The target is a universal stress protein from Hyphomicrobiales, with the sequence: MYAHILVATDGSELASRALDHALGLAKALGSAVTIVTVTEPTAVLGGGYATVAGTAFDPIPELIEAQETAAKELLAKAQAAASAAGVSAKTVYVNDSFPADGIISTANSVGADLIVMGSHGRRGLGRLLLGSQTNNVLAHTAIPVLVTR

The starting design is a 69-residue minibinder, with the sequence: QNFKYKAKAYLYDTDGDGEIDTILFHSEDPDVPYDIILVRDKKGEEEIFEALRQNFIDDGFEVEVEKIN

A model of the two together, with the target as the first chain:
Amino acid sequence: MYAHILVATDGSELASRALDHALGLAKALGSAVTIVTVTEPTAVLGGGYATVAGTAFDPIPELIEAQETAAKELLAKAQAAASAAGVSAKTVYVNDSFPADGIISTANSVGADLIVMGSHGRRGLGRLLLGSQTNNVLAHTAIPVLVTR
Amino acid sequence: QNFKYKAKAYLYDTDGDGEIDTILFHSEDPDVPYDIILVRDKKGEEEIFEALRQNFIDDGFEVEVEKIN
Repeated sequence: MYAHILVATDGSELASRALDHALGLAKALGSAVTIVTVTEPTAVLGGGYATVAGTAFDPIPELIEAQETAAKELLAKAQAAASAAGVSAKTVYVNDSFPADGIISTANSVGADLIVMGSHGRRGLGRLLLGSQTNNVLAHTAIPVLVTR
Repeated sequence: QNFKYKAKAYLYDTDGDGEIDTILFHSEDPDVPYDIILVRDKKGEEEIFEALRQNFIDDGFEVEVEKIN
């Protein structure tokens, strides 16, 4: 019996399918649900943003606010979907780690015993292919992982 | 109820302990690529398998079950 399901979402169609499966499971199993979205730290987004002296392009407050706004919108839509399905869900926004690390850390913090995530990638290849973040999650946790495509 | 698509569910015992720990659902319709895989399910509960199977059925799939060693 899975008591607490963590669902990772990035707002893609694949993430929406992952959420639908997680909500279906939570209803069938009586599980608690946490919905997490992880955005990479801005300091890691590449040299283009933090070029000269690491601070020359620090309009980063506006970028940070845009990422937060987008993340809150994603989580609000996901929570609305959970409510419509009759599932009580909590949301978590993580912006200080790489996606795989943020997913695993959140799972451990909330005591999740199942991780649900979509195959990351805007381009499926017509087969079940796991994105690099999905593979990183699988490689770095013993928690069961449900991957949707 | 009419099924539009076919899928297979594969059940694996990947560590040889006699318990199924990995479940793959695979769409056999090339126009509807819809797959899921549960990795490291050590709880082995029939309820999670049936819930996943029902999700596929709700999406219009007839599901054929196949156990793999």

The site centers on the target's C-terminal strand, where Val145, Val147 and Arg149 form backbone hydrogen bonds with the binder's third strand. Beside it, the binder's helix covers a largely hydrophobic surface that includes target Leu25 and Leu146, while the intervening binder loop reaches the target's N-terminus. All outcomes described here are predicted from computed models of the complex, and neither structures nor binding have been measured. Each design introduces substitutions into the best binder so far, called the reference.

The first design changes Leu24 to Met, Pro33 to Trp, Ile36 to Leu and Lys43 to Ser. Leu24 and Pro33 make little or no contact, but Ile36 rests against target His21, Leu146 and Thr148, and Lys43 engages target Met1, Tyr2 and Asp113. The combination is expected to reduce affinity greatly. No reliable binding mode emerges, and the cause cannot be assigned to one substitution.

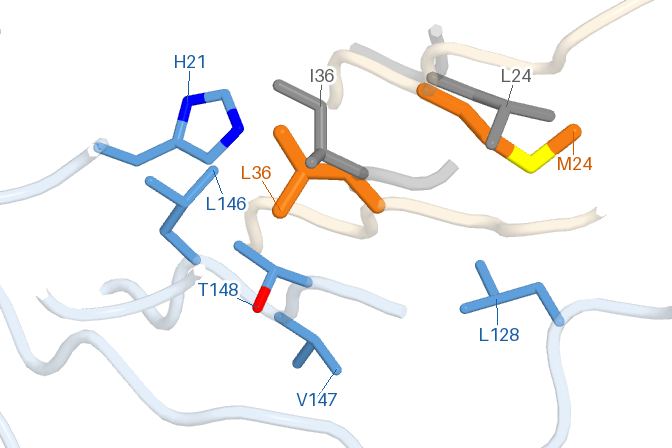
Ile36 to Leu and Leu24 to Met are overlaid on the reference pose near target His21, Leu128 and Leu146, with old side chains gray, new ones orange and target residues blue. Here and below, any dashes link polar atoms that lie close in one sampled model; the text follows the consensus of the predictions, so the two can differ.

The next design changes Ile36 to Phe, on that same patch, and Asp41 to Pro, where the aspartate hydrogen-bonds to target Tyr2. It strongly outperforms the start in silico and becomes the reference. Phe36 keeps the same neighbors and Pro41 only grazes Tyr2, but binder Arg40 gains a hydrogen bond to the backbone of target Ile143, and binder Lys42 now bonds to Met1 and Tyr2. The ring may fill the patch better, and proline may organize the loop.

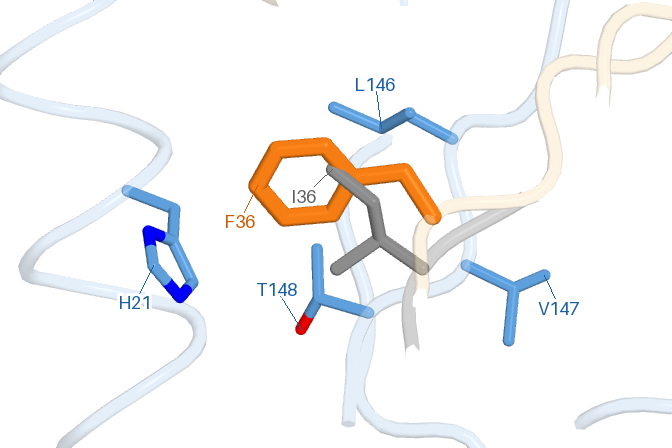
Ile36 to Phe is shown with target His21, Leu146 and Thr148.

Phe36 to Tyr is then combined with Leu38 to Phe, Glu45 to Val and Glu47 to Ala. Phe36 and Leu38 share target Leu146, Glu45 bonds to the backbone of target Met1, and Glu47 is peripheral. These changes are predicted to be very damaging. Tyr36 hydrogen-bonds to target His21 and Phe38 reaches target Tyr2, Leu114 and Pro144, yet binder Arg40 and Lys42 lose contacts, suggesting that added bulk displaces the loop.

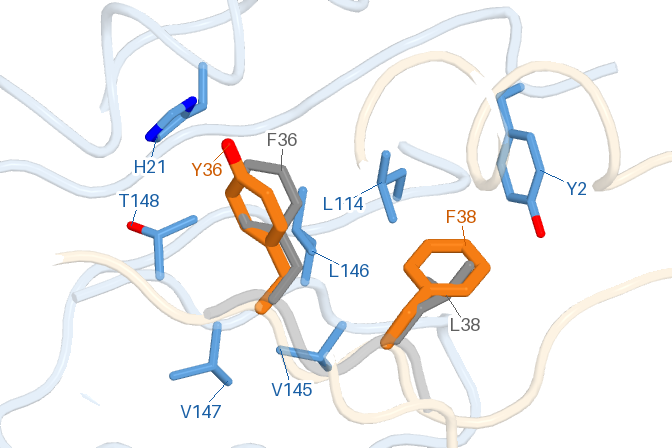
Phe36 to Tyr and Leu38 to Phe appear beside target Tyr2, His21, Leu114 and Leu146.

Another design changes Pro33 to Arg, Tyr34 to Met, Arg40 to Gly and Ile48 to Leu. On the target, Pro33 skims Arg149, Tyr34 meets His21, Arg40 bonds to the backbone from Thr141 to Ile143, and Ile48 sits among Tyr2, Leu25, Leu29 and Leu114. The set is expected to hurt severely. The binder has no dependable placement, plausibly because glycine cannot replace the arginine's hydrogen bonds.

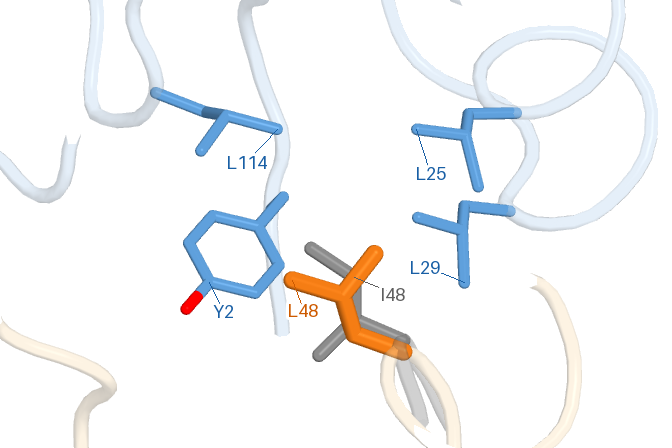
Ile48 to Leu is shown among target Tyr2, Leu25, Leu29 and Leu114.

Pro33 to Gln, Asp35 to Tyr, Arg40 to Tyr and Glu47 to Tyr follow together. Pro33 and Glu47 are marginal, whereas Asp35 forms a salt bridge with target Arg149 and Arg40 holds the target loop around Ala142. This design underperforms by a wide margin in silico. Its position is uncertain, perhaps because charged side chains disappear from both ends of the pairing strand.

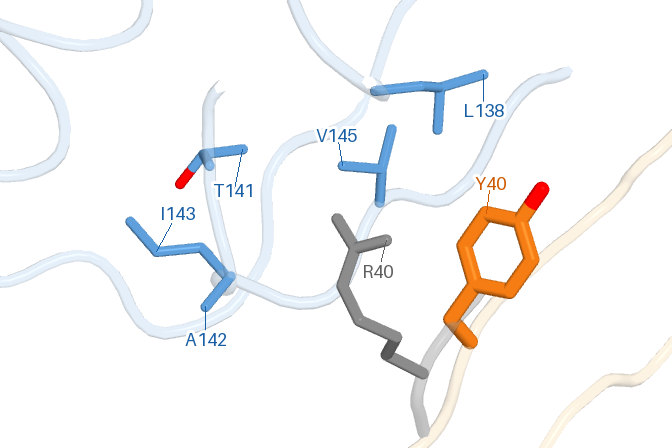
Arg40 to Tyr is overlaid on the reference pose beside target Thr141, Ala142 and Ile143.

Asp35 to Met and Pro41 to Phe replace the partner of target Arg149 and the proline beside target Tyr2. The pair is expected to reduce affinity sharply. The model gives no trustworthy complex, which could reflect the missing salt bridge, a looser loop or both.

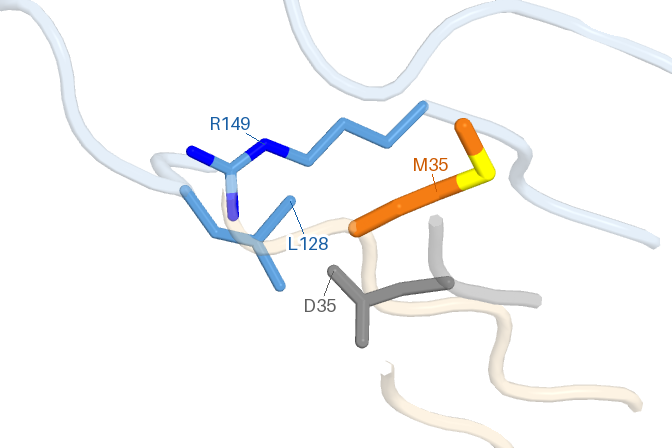
Asp35 to Met is overlaid on the reference pose near target Leu128 and Arg149.

Arg40 to Glu, made alone, alters the side chain that bonds to the target backbone at Thr141, Ala142 and Ile143. It is predicted to be highly damaging, leaving no well-defined binding mode. Backbone carbonyls accept hydrogen bonds, so a carboxylate probably faces repulsion where arginine acts as a donor.

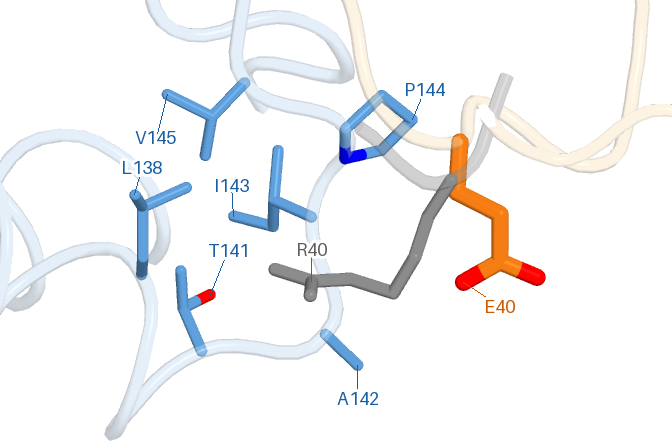
Arg40 to Glu is overlaid on the reference pose beside target Leu138, Thr141, Ala142 and Ile143.

The next design changes His26 to Glu, Tyr34 to Ile, Arg40 to Lys and Phe56 to Leu. Only Tyr34, at target His21, and Arg40, at the target loop, have steady contacts beforehand. In silico, the design greatly underperforms. Glu26 pairs with target Arg123, Ile34 and Leu56 make no lasting contact, and Lys40 bonds to target Leu138 and Thr141 but misses Ala142 and Ile143. Positive charge alone may be insufficient at position 40, although the other substitutions could contribute.

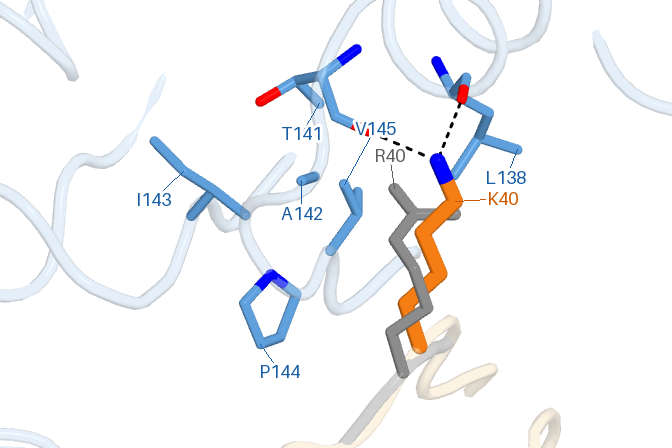
Arg40 to Lys appears with target Leu138, Thr141, Ala142 and Ile143.

Lys42 to His changes a residue that hydrogen-bonds to target Met1 and Tyr2 and forms a salt bridge with target Asp113. This substitution is expected to hurt. Histidine retains Tyr2 and touches target Pro144 but loses Met1 and Asp113, probably because it is shorter and mostly uncharged.

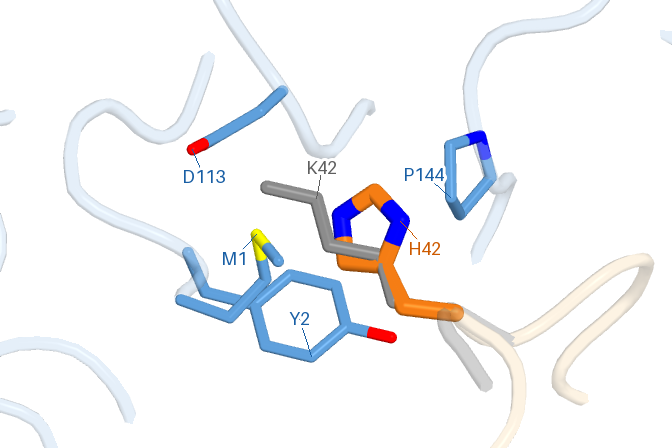
Lys42 to His is shown with target Met1, Tyr2, Asp113 and Pro144.

Tyr34 to Lys replaces a ring lying against target His21. The change is expected to enhance affinity, and this design becomes the reference. Lys34 only brushes target His21 and Arg149, while binder His26 and Ile37 gain contact with target Arg123 and Leu128, respectively. The lysine's own contacts do not explain the gain, which may come from a small adjustment of the sheet.

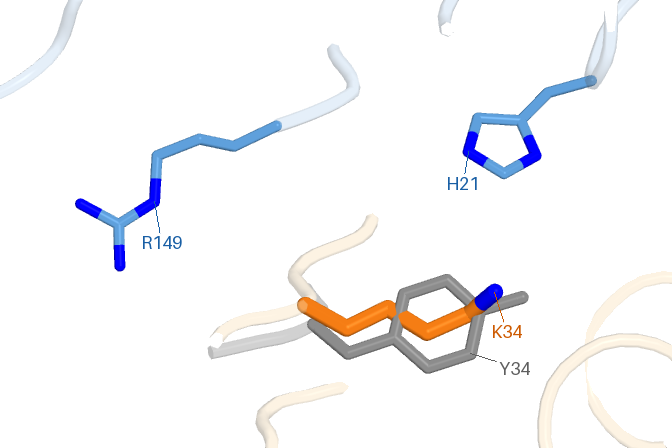
Tyr34 to Lys is shown beside target His21 and Arg149.

His26 to Gln and Lys42 to Trp alter, respectively, a hydrogen-bond partner of target Arg123 and the link to target Met1, Tyr2 and Asp113. Together they are predicted to be severely damaging. Gln26 still touches Arg123, but Trp42 hardly reaches Tyr2 and the binder shifts: its Phe36 leaves target His21 and Leu146 for Leu128 and Leu130, and its Asp35 loses backbone pairing with Arg149. Lys42 may therefore help to hold the binder in position.

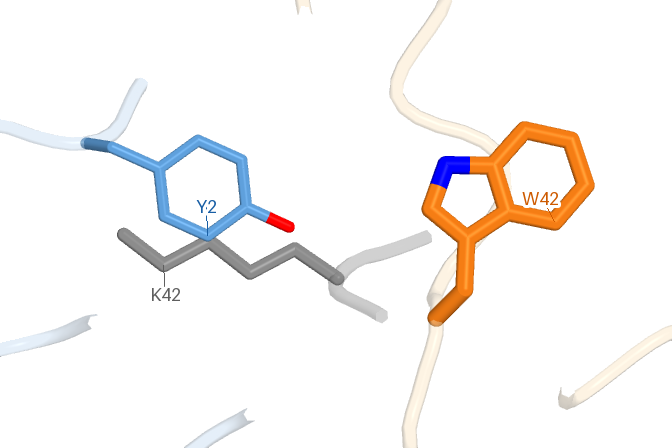
Lys42 to Trp is shown near target Tyr2, with the earlier binder superimposed on the new pose.

A further design combines His26 to Tyr, Arg40 to Tyr, Glu47 to Val and Ile48 to Trp. In order, the original residues contact target Arg123, the loop around Ala142, Leu29 and the patch around Leu25. It is expected to reduce affinity substantially. No clear docking arrangement results, consistent with the other replacements of Arg40, though tryptophan may also crowd the helix interface.

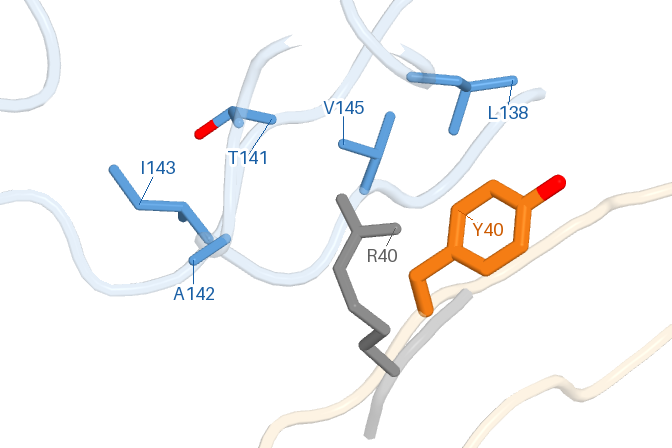
Arg40 to Tyr appears with target Leu138, Thr141, Ala142 and Ile143.

His26 to Glu is next joined by Pro30 to Glu, Ile37 to Leu and Ile48 to Leu. Pro30 has no steady partner, His26 meets target Arg123, Ile37 meets target Leu128 and Val147, and Ile48 covers the Leu25 patch. The combination is predicted to be advantageous, and all four substitutions enter the reference. Glu26 forms a salt bridge with target Arg127 and bonds to its backbone, with Glu30 nearby. Leu37 now lies against target Leu130, and Leu48 keeps most of its patch. Charge complementarity is a plausible contributor, but no substitution is isolated.

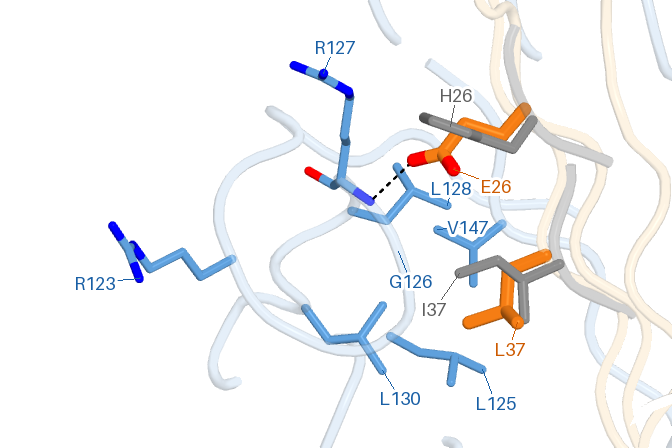
Ile37 to Leu and His26 to Glu are shown with target Arg123, Arg127, Leu128 and Leu130.

Glu45 to Ala and Leu48 to Ile affect contacts with target Met1 and Tyr2, and with target Tyr2, Leu25 and Leu114, respectively. The design underperforms in silico. Ile48 keeps the same partners, whereas Ala45 loses Met1 and binder Lys42 loses contacts with Met1, Tyr2 and Asp113. This pattern points tentatively to the loop.

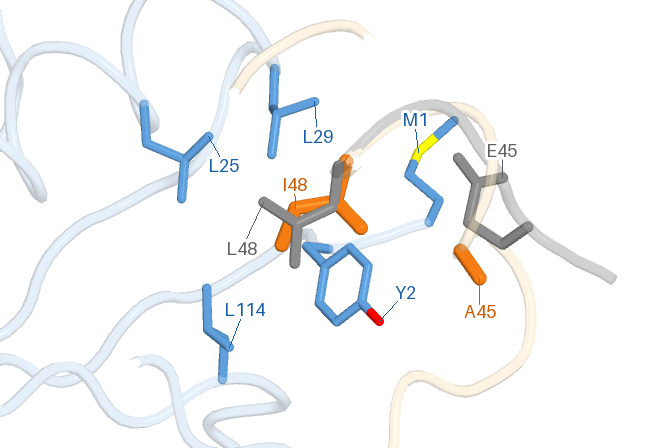
Leu48 to Ile and Glu45 to Ala appear near target Met1, Tyr2, Leu25 and Leu114.

Leu24 to Met, Asp35 to Glu, Leu37 to Phe and Glu45 to Trp are introduced together. On the target, Leu24 grazes Leu128, Asp35 pairs with Arg149, Leu37 touches Leu130, and Glu45 meets Met1 and Tyr2. The set is expected to hurt. Glu35 bridges to both Arg123 and Arg149, and Phe37 adds packing against Val147, but Met24 and Trp45 contribute little contact. Binder Arg40 and Lys42 lose hydrogen bonds, which may outweigh the gains along the strand.

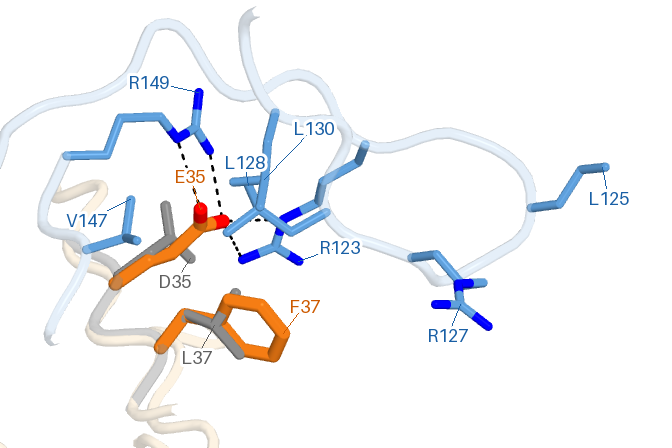
Asp35 to Glu and Leu37 to Phe are shown with target Arg123, Leu130, Val147 and Arg149.

Glu26 to Gln and Pro41 to Tyr change the partner of target Arg127 and a residue lightly touching target Tyr2 and Pro144. They are expected to reduce affinity. Neither new residue holds a steady contact, and binder Arg40 and Lys42 again lose hydrogen bonds. Both the missing charge and a more flexible loop could be responsible.

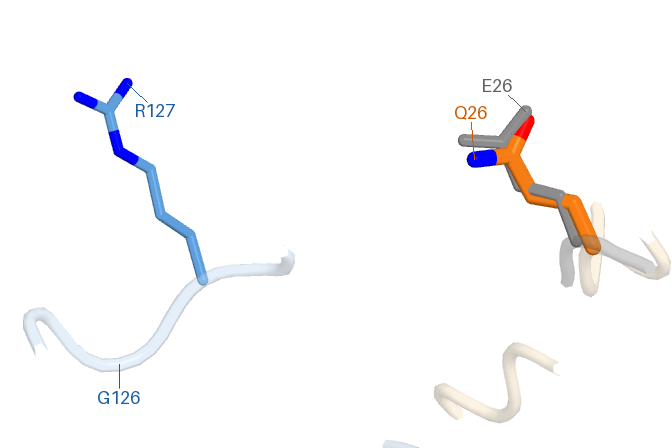
Glu26 to Gln is shown beside target Gly126 and Arg127.

Asp35 to Leu and Val39 to Trp lie on the pairing strand, where Asp35 engages target Leu128 and Arg149, and Val39 engages target Leu138 and Val145. This design underperforms heavily in silico and cannot be placed reliably. Leucine cannot form the salt bridge, and tryptophan may be too large for the valine's space.

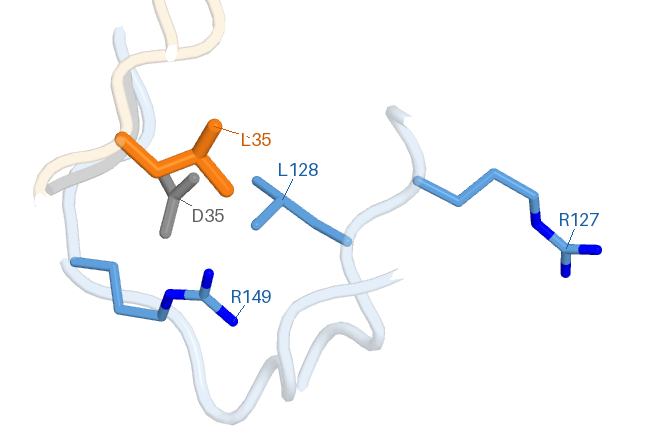
Asp35 to Leu appears with target Arg127, Leu128 and Arg149.

Val32 to Ile, at a position without steady contact, is paired with Glu45 to Ala, beside target Met1 and Tyr2. The pair is predicted to be damaging. Ile32 remains unengaged, Ala45 keeps only Tyr2, and binder Lys42 loses contacts with target Met1 and Asp113. Both designs containing Ala45 show this pattern, suggesting that Glu45 helps to position Lys42.

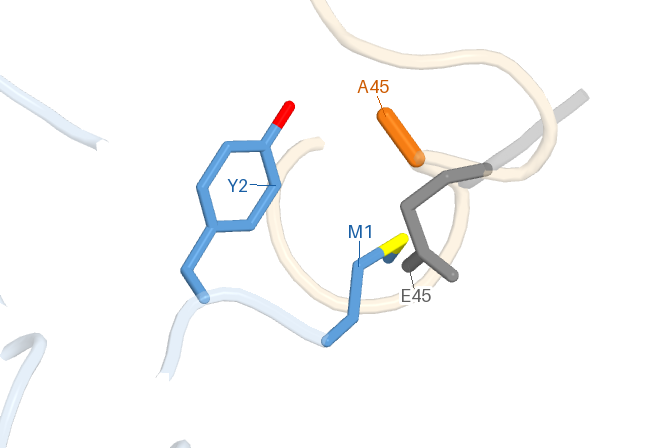
Glu45 to Ala is shown with target Met1 and Tyr2.

The best design overall carries His26 to Glu, Pro30 to Glu, Tyr34 to Lys, Ile36 to Phe, Ile37 to Leu, Asp41 to Pro and Ile48 to Leu. It far outperforms the start in silico, has a confidently modeled interface, and reads: QNFKYKAKAYLYDTDGDGEIDTILFESEDEDVPKDFLLVRPKKGEEELFEALRQNFIDDGFEVEVEKIN

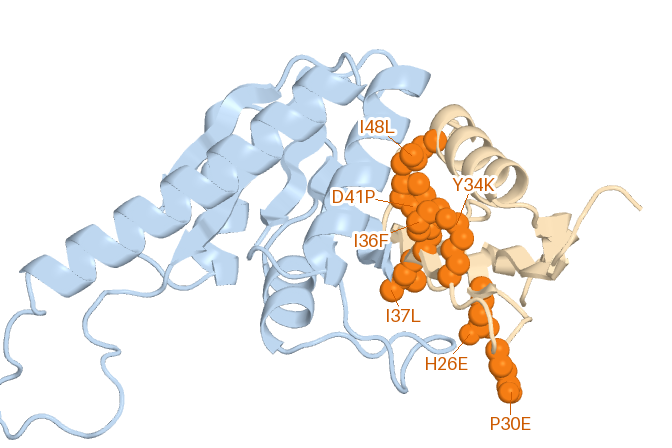
The final complex shows the target in pale blue and the binder in pale orange, with side chains that differ from the start as orange spheres.

Against this target, the predictions favor a binder strand that pairs with target Val145, Val147 and Arg149. That strand carries an acidic residue at position 35 for Arg149, phenylalanine at 36 for His21, Leu146 and Thr148, and moderately sized aliphatic residues at 37 to 39. In the following binder loop, they favor Arg40 for the target backbone around Thr141 and Lys42 for the target's N-terminus and Asp113, apparently supported by Pro41 and Glu45. Binder Leu48 and Leu52 cover the surface around target Leu25, Glu26 complements target Arg127, and lysine is preferred to tyrosine at position 34. Only the preferences at positions 34, 40 and 42 have support from single substitutions.

The predictions disfavor replacing binder Arg40 or Lys42, removing the charge at position 35 or 45, and, on evidence from combined substitutions, placing large aromatic residues at positions 37 to 39, 41 or 48. Extra contacts along the strand are not expected to help when they come at the cost of the loop's hydrogen bonds.